# Fitting a minibinder to the leucines, tyrosines and arginines of a sigma factor

A site that mixes oily and charged side chains poses an awkward problem: a binder has to cover the hydrophobic surface while leaving nearby charges with water or a partner. The target here, a putative RNA polymerase ECF-subfamily sigma factor from Nocardioidaceae, offered such a site, with leucines, valines and tyrosines set among arginines.

Target sequence: MVTDADLAIEQLYLEHWHHLVRLSVLLVRDPGQAEEIAQDAFVELHRRWGRLDDPERAPAYLRQTVVNRSRSALRHRGVVQRHLARQHVVDLAPAADEPVLADSRRRLVLDALQRLPRRQREVLVLRYYLDLSEAEIAETLGISRGAVKSHASRGSATLRPLLEARDLKGGDR

Starting minibinder, 71 residues: MKIDIEDVEILKLFIPVIADGADEEARRMHKRVKKLFREVLENEDKNDKELMKELERAVEEFFEYIRRLRQ

This is the structural model for those sequences.
Amino acid sequence: MVTDADLAIEQLYLEHWHHLVRLSVLLVRDPGQAEEIAQDAFVELHRRWGRLDDPERAPAYLRQTVVNRSRSALRHRGVVQRHLARQHVVDLAPAADEPVLADSRRRLVLDALQRLPRRQREVLVLRYYLDLSEAEIAETLGISRGAVKSHASRGSATLRPLLEARDLKGGDR
Amino acid sequence: MKIDIEDVEILKLFIPVIADGADEEARRMHKRVKKLFREVLENEDKNDKELMKELERAVEEFFEYIRRLRQ
């Protein structure tokens, strides 16, 4: 039996699925894991549908869930990498994610994003990729609008020379 | 510069980061490119070659401008 919740979530899925998967890819740099994270966000939304104050908050909830699960995925990956590094004194910044992306331009952006502090990466992706306002980003991340501005400014300043050093000199890929 | 749909999504992060660090003209050029990105992504005709050519020209002009600033 199809419920009102099922119909509403189906519409949110049709509207938001692709950009939530892309949000997750930009944060965790693994397309398979990214799809799992985006799907989990919809499962969580369905389970909690009756507790939402306002259906208009569902997109923010989905984004928050994707961000939270992306953070957890990165923490798990970092723990494994630190254990390996302690055994062999190996740098934890490998390009191990490379096989999941074919285009070198895409890989350049994803590599550059991974070098940012977590909050700066999240703010830039939400701001420029999803085109969210500072207020929407603040709501999604649970931080002040001033913090959003600061993270965006610092993240852009760090990211810019990384992108310019590789892409502008290459031109075509 | 050839651009496909997947490039559009990546360039949406690329161009504003560079424009924010440049000048007022670069930010104006970014606004035009941003409008074209939206038009391409929302276009029901995914193979509208004229719209894609317009986007490619706008992106090329942006990077040419940036290169001149860096000289």

All the structures and binding outcomes below were predictions, with no affinity measurements behind them. Each variant was made from the best design so far and compared with it, and its mutations were carried forward only where stated.

## The middle of helix 1

The binder mutations I10H/L13I improved predicted binding. I10 had rested against target R106 and V109, whereas H10 lay against R105. At position 13, isoleucine kept leucine's contact with target Y129 and exchanged L26 for V109. Isoleucine branches closer to the backbone and may have fitted this surface better, but neither mutation was tested alone. Both were carried forward.

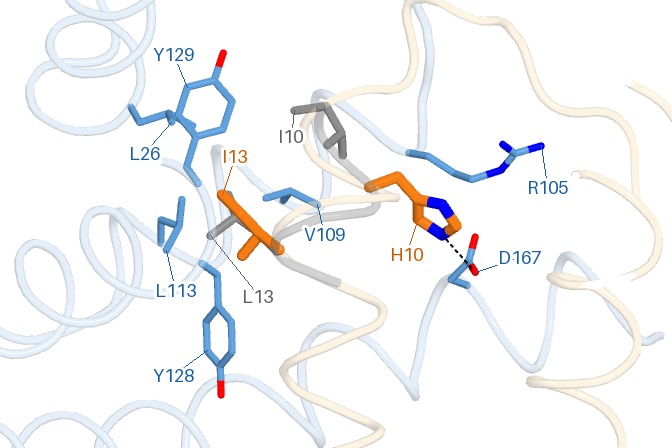
Binder mutations I10H/L13I, with old side chains in gray, new ones in orange, and target residues including R105, V109 and Y129 in blue. Dashes in these pictures mark polar contacts in a single prediction; some don't hold up in repeat predictions, and the text doesn't count them.

With I13M/R67K, the modelled interaction got weaker. M13 reached beyond target V109 and Y129 to L113, L124, Y128 and L159. On helix 3, K67 settled against target L168, which the arginine had only grazed. The added contacts did not explain the loss, although holding a flexible methionine in place may have carried a cost.

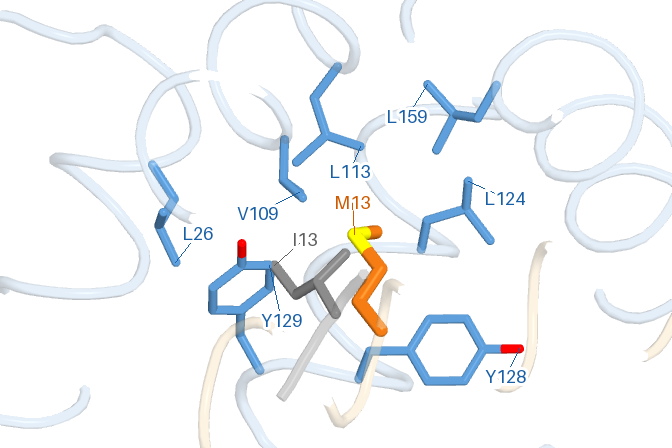
Binder mutation I13M among target V109, L113, L124, Y128, Y129 and L159.

K12Y/R70H reduced predicted binding. Tyrosine at position 12 lay against target Y129, as lysine had. On helix 3, R70 had formed a salt bridge with target E164, while the shorter, mostly neutral histidine touched L168 instead. Losing that charge pair was a plausible cause, though the tyrosine could also have contributed.

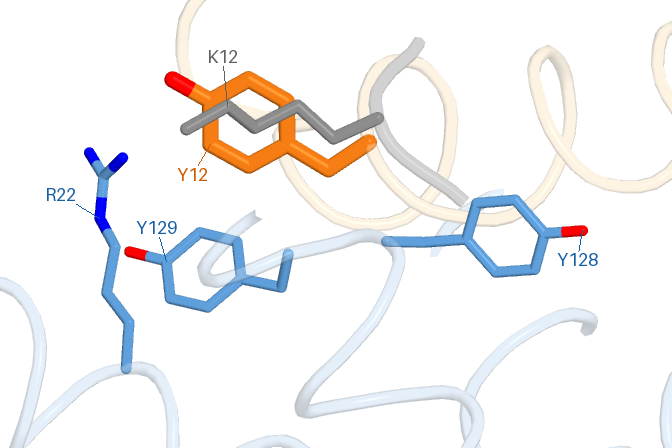
Binder mutation K12Y with target R22, Y128 and Y129.

After K12M/F14L, predicted binding was essentially unchanged, and the pair was not kept. Methionine preserved the contact with target Y129, as might be expected of a side chain resembling lysine's hydrocarbon stem. Binder F14 had touched target V109, L163 and D167, and L14 touched L163 and L168. Both positions seemed to allow some hydrophobic variation, unless opposing effects cancelled.

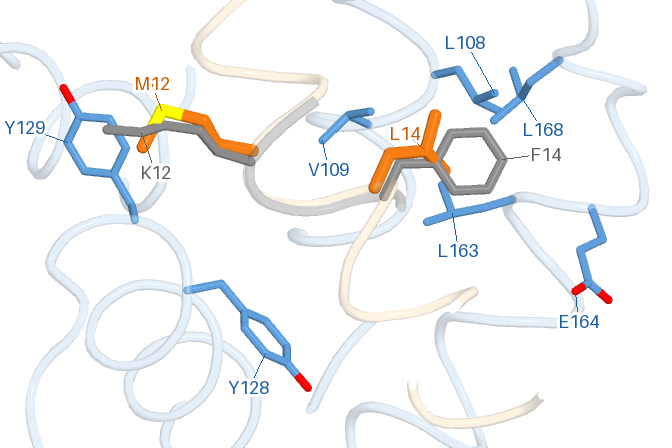
Binder mutations K12M/F14L near target V109, Y129, L163 and L168.

## Toward the two ends of helix 1

E9Q/V17F was expected to be a much weaker binder. E9 had formed salt bridges with target R22 and R106 and touched L26, while V17 had nestled among target Y128, S156, L159 and R160. The variant could not be placed reliably on the target, so its contacts were unknown. Removing the charge, forcing a ring into valine's space, or both may have been responsible.

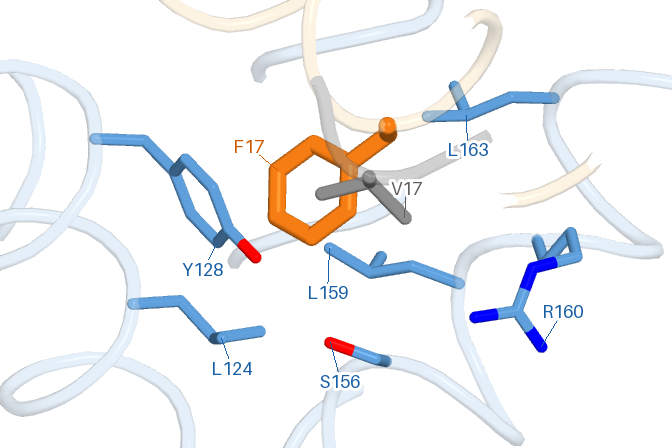
Binder mutation V17F with target Y128, S156, L159 and R160.

The single mutation I18W sharply reduced predicted binding. Isoleucine had leaned on target E164. Tryptophan kept that contact and added R160, and binder D20 gained a salt bridge with target R127. These gains left the result unexplained, though the bulky indole may have been a poor match for such charged surroundings.

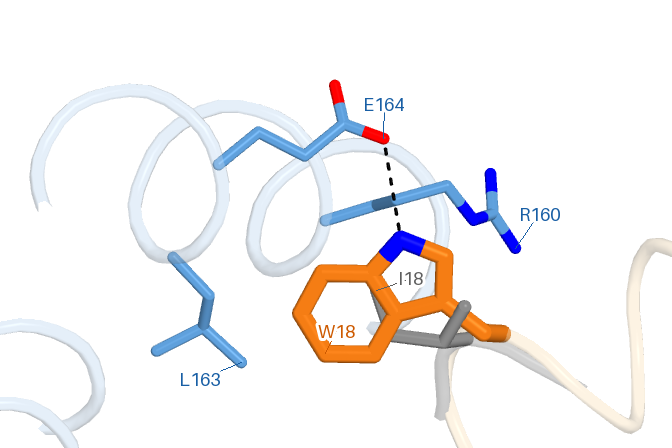
Binder mutation I18W beside target R160, L163 and E164.

E9P made the modelled interaction far weaker, and no dependable bound arrangement emerged. Proline could not reproduce the glutamate's salt bridges with target R22 and R106, and it lacks the backbone NH used in helical hydrogen bonds. Either could have mattered in this sequence background.

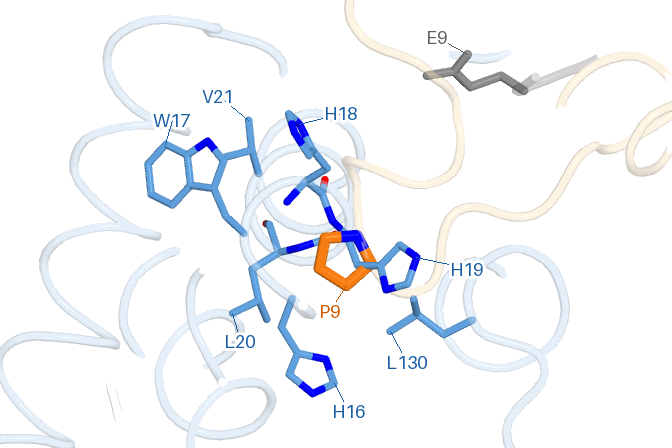
Binder mutation E9P, laid onto the earlier design's pose, with target H18, H19, V21 and L130.

E6Q/P16R was expected to hurt greatly. Binder E6 had only brushed target R106, and P16 had rested on Y128. The variant's position was too uncertain to assign new contacts. Together the mutations made the binder more positive, perhaps a liability against an arginine-rich site, and they also put a long side chain where a compact one had been.

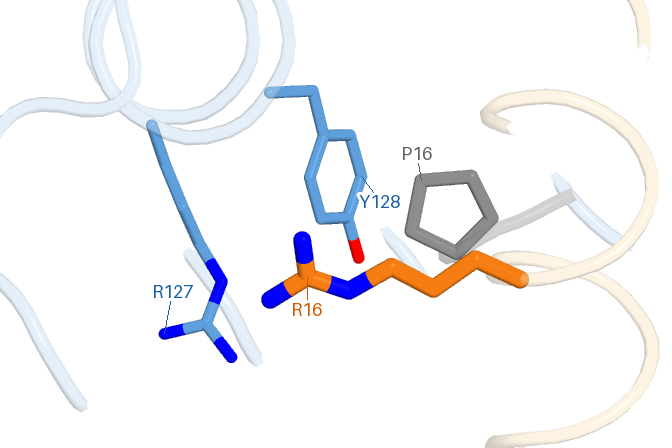
Binder mutation P16R next to target R127 and Y128.

## Helix 3 at the rim

R67E made the modelled interaction stronger and joined I10H/L13I in the best design so far. The arginine had made only glancing contact with target L168, and the glutamate had no consistent partner, so direct contacts did not account for the gain. Reversing the charge may have suited the positive site through longer-range electrostatics.

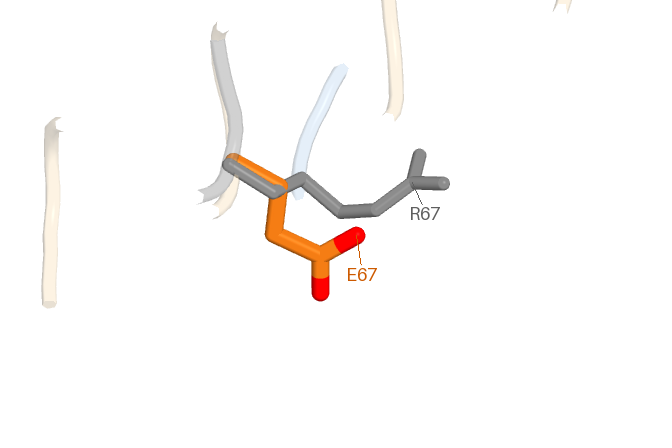
Binder mutation R67E, with the old binder laid onto the new pose and no target residue near enough to draw.

## The packing face of helix 1

Predicted binding fell steeply with I13F. Isoleucine had sat against target L26, V109 and V125, while phenylalanine met V109, L113, Y128, Y129 and L159. Its neighbors adjusted too: binder D7 switched its salt bridge from target R106 to R105, and F14 gained target L108, but E9 lost target L26 and K12 lost target Y129. This lone mutation suggested that the ring found room only at the expense of the surrounding fit.

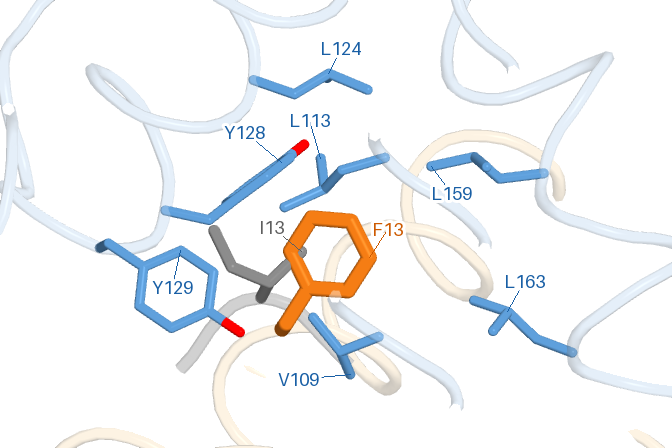
Binder mutation I13F among target V109, L113, Y128, Y129 and L159.

L11W/V17L was expected to be a weaker binder. W11 pressed against target R105, which leucine had scarcely reached. L17 retained valine's contacts with target Y128, L159 and R160, including the backbone hydrogen bond to R160, but traded L163 for S156. Meanwhile, binder D7 and H10 lost their contacts with target R106, and F14 came away from target V109. Extra bulk at either position may have nudged the helix.

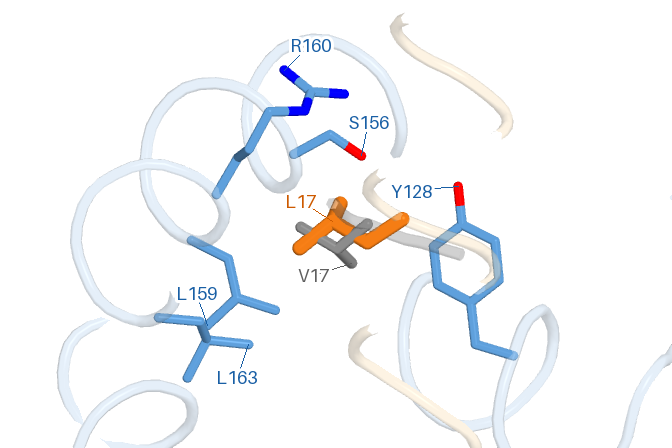
Binder mutation V17L with target Y128, S156, L159, R160 and L163.

V17A greatly reduced predicted binding and left no reliable model of the complex. Alanine's methyl group probably could not fill the space that valine had occupied among target Y128, L159, R160 and L163. Taken with the phenylalanine and leucine variants, this hinted at a narrow size preference, although only alanine was tested alone.

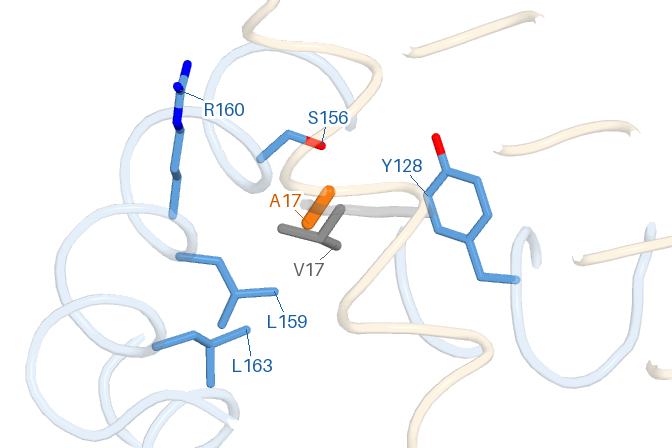
Binder mutation V17A facing target Y128, L159, R160 and L163.

The modelled interaction weakened with H10Y/D20F. Histidine had touched target R105, R106 and V109, and tyrosine gave up R105 while adding L26 and L110. F20 lay against target Y128 but could not make the aspartate's hydrogen bond to it. Elsewhere, binder E6 replaced D7 in the salt bridge to target R106, R70 came to rest on target E164, and E9 and F63 lost target L26 and R105, respectively. The missing hydrogen bond was just one possible cause amid this rearrangement.

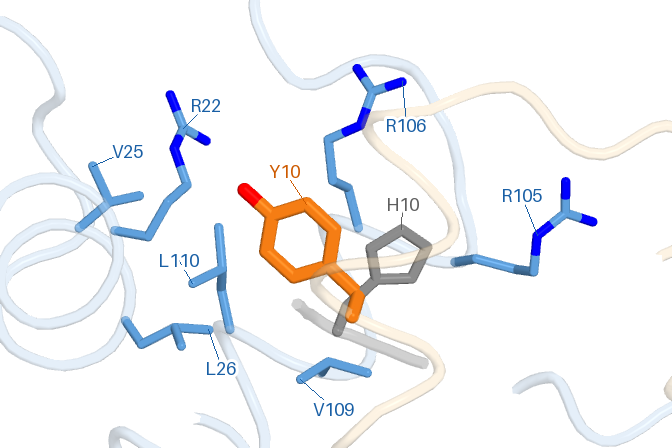
Binder mutation H10Y near target L26, R105, R106, V109 and L110.

## Around the edges of the interface

K34E/F63L was expected to hurt severely. K34, on helix 2, had formed a salt bridge with target D131, whereas glutamate, with the same charge as that aspartate, found no lasting partner. On helix 3, F63 had touched target R105, and L63 met L168 instead. The binder shifted, bringing I13 against target Y129 but costing D7 its salt bridge with target R106 and E9 its packing against target R22 and L26. Either mutation could have driven the movement.

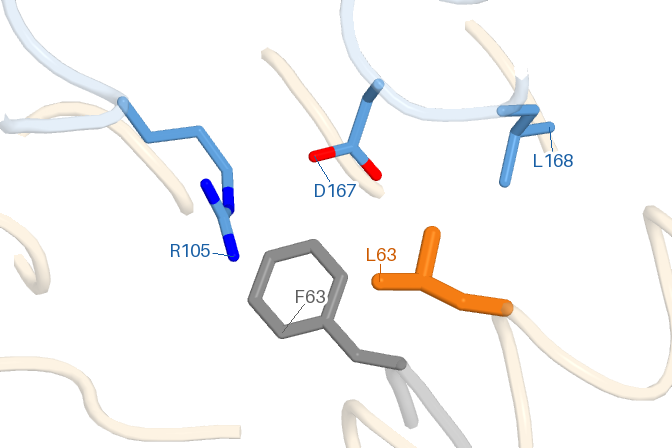
Binder mutation F63L with target R105, D167 and L168.

E9P/P16G greatly improved predicted binding, and both mutations were carried forward. P9 kept the glutamate's packing against target R22, L26 and Y129, while binder E6 took over the salt bridge to R22. G16 only skimmed target Y128, where proline had rested, and binder I13 now reached that ring. Binder K12 also replaced K34 as the partner of target D131.

E9P had fared very poorly before, in a design that still had P16 and R67. Perhaps helix 1 could accommodate proline at position 9 once the other proline was gone, or perhaps E67 changed the balance. P16G was never tried alone, so the credit could not be divided.

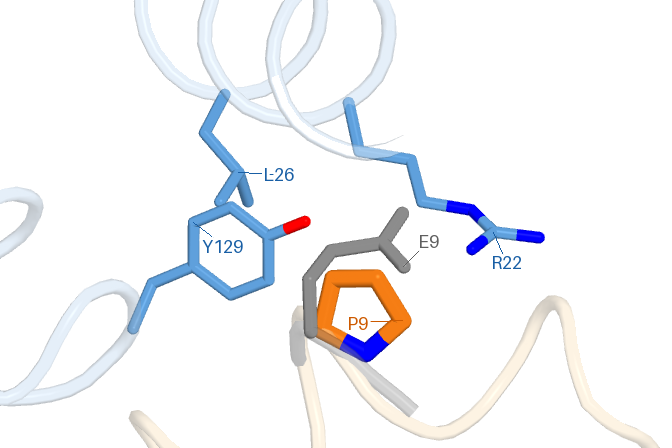
Binder mutation E9P beside target R22, L26 and Y129.

With D20S/I66E, the modelled interaction became much weaker. D20 had formed a salt bridge with target R127 and both touched and hydrogen-bonded to Y128, while serine bonded to R160 instead. On helix 3, I66 had covered target L168, and its replacement put a negative charge near target E164. The binder moved: E6 lost its salt bridge with target R22, and H10 left target R105 and V109 for L110 and Y129. Lost attraction at position 20 and repulsion at position 66 were both plausible causes.

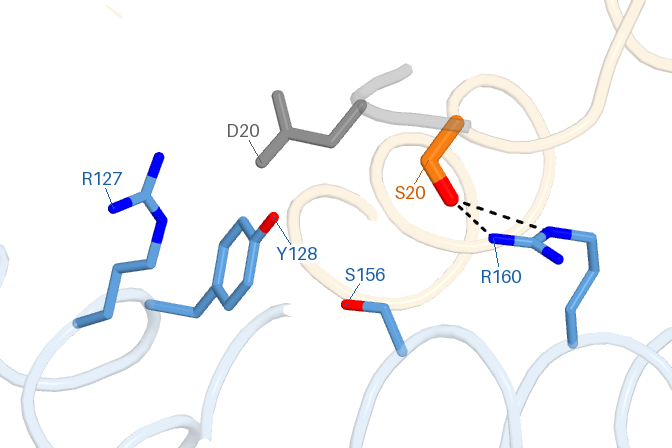
Binder mutation D20S with target R127, Y128, S156 and R160.

## The interface as a whole

The best design overall carried E9P/I10H/L13I/P16G/R67E. It was expected to be a far stronger binder than the start, and its interface was predicted with confidence.

Final sequence: MKIDIEDVPHLKIFIGVIADGADEEARRMHKRVKKLFREVLENEDKNDKELMKELERAVEEFFEYIERLRQ

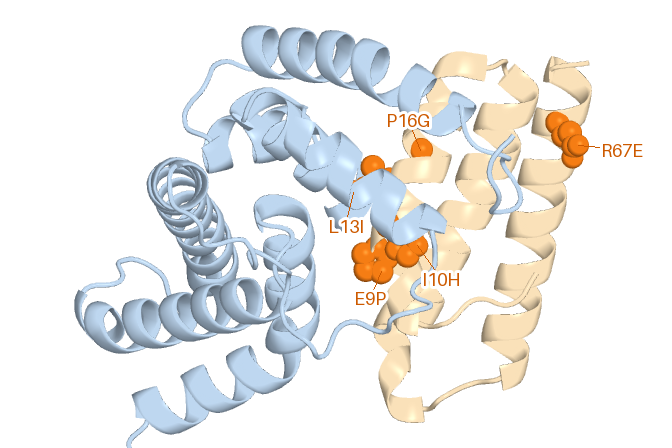
The final complex, with the target in pale blue, the binder in pale orange and side chains that differ from the start as orange spheres.

The predictions favored an interface carried by helix 1, with compact, branched hydrophobic side chains at its center. Binder I13 lay against target L26, V109, V125, Y128 and Y129, and V17 against target Y128, R160 and L163. Beside them, H10 met target R105, R106 and V109, and F14 extended the hydrophobic contact to target L163 and L168. Proline at position 9 was favored only in the design that also had G16 and E67.

Around that center, the predictions favored complementary charges. Binder E6 and E44 paired with target R22, D20 with target R127, E67 with target K169, and K12 with target D131. On helix 3, hydrophobic F63 and I66 covered target L168, while R70 hydrogen-bonded to the backbone of target E164.

The clearest things to avoid, each predicted to hurt on its own, were phenylalanine at binder position 13, alanine at 17 and tryptophan at 18. Paired mutations argued more tentatively against enlarging V17, putting arginine at 16, or replacing D20, K34, F63, I66 or R70. A larger side chain that touched more of this target was often expected to bind less well, so the predictions favored a snug fit over added bulk.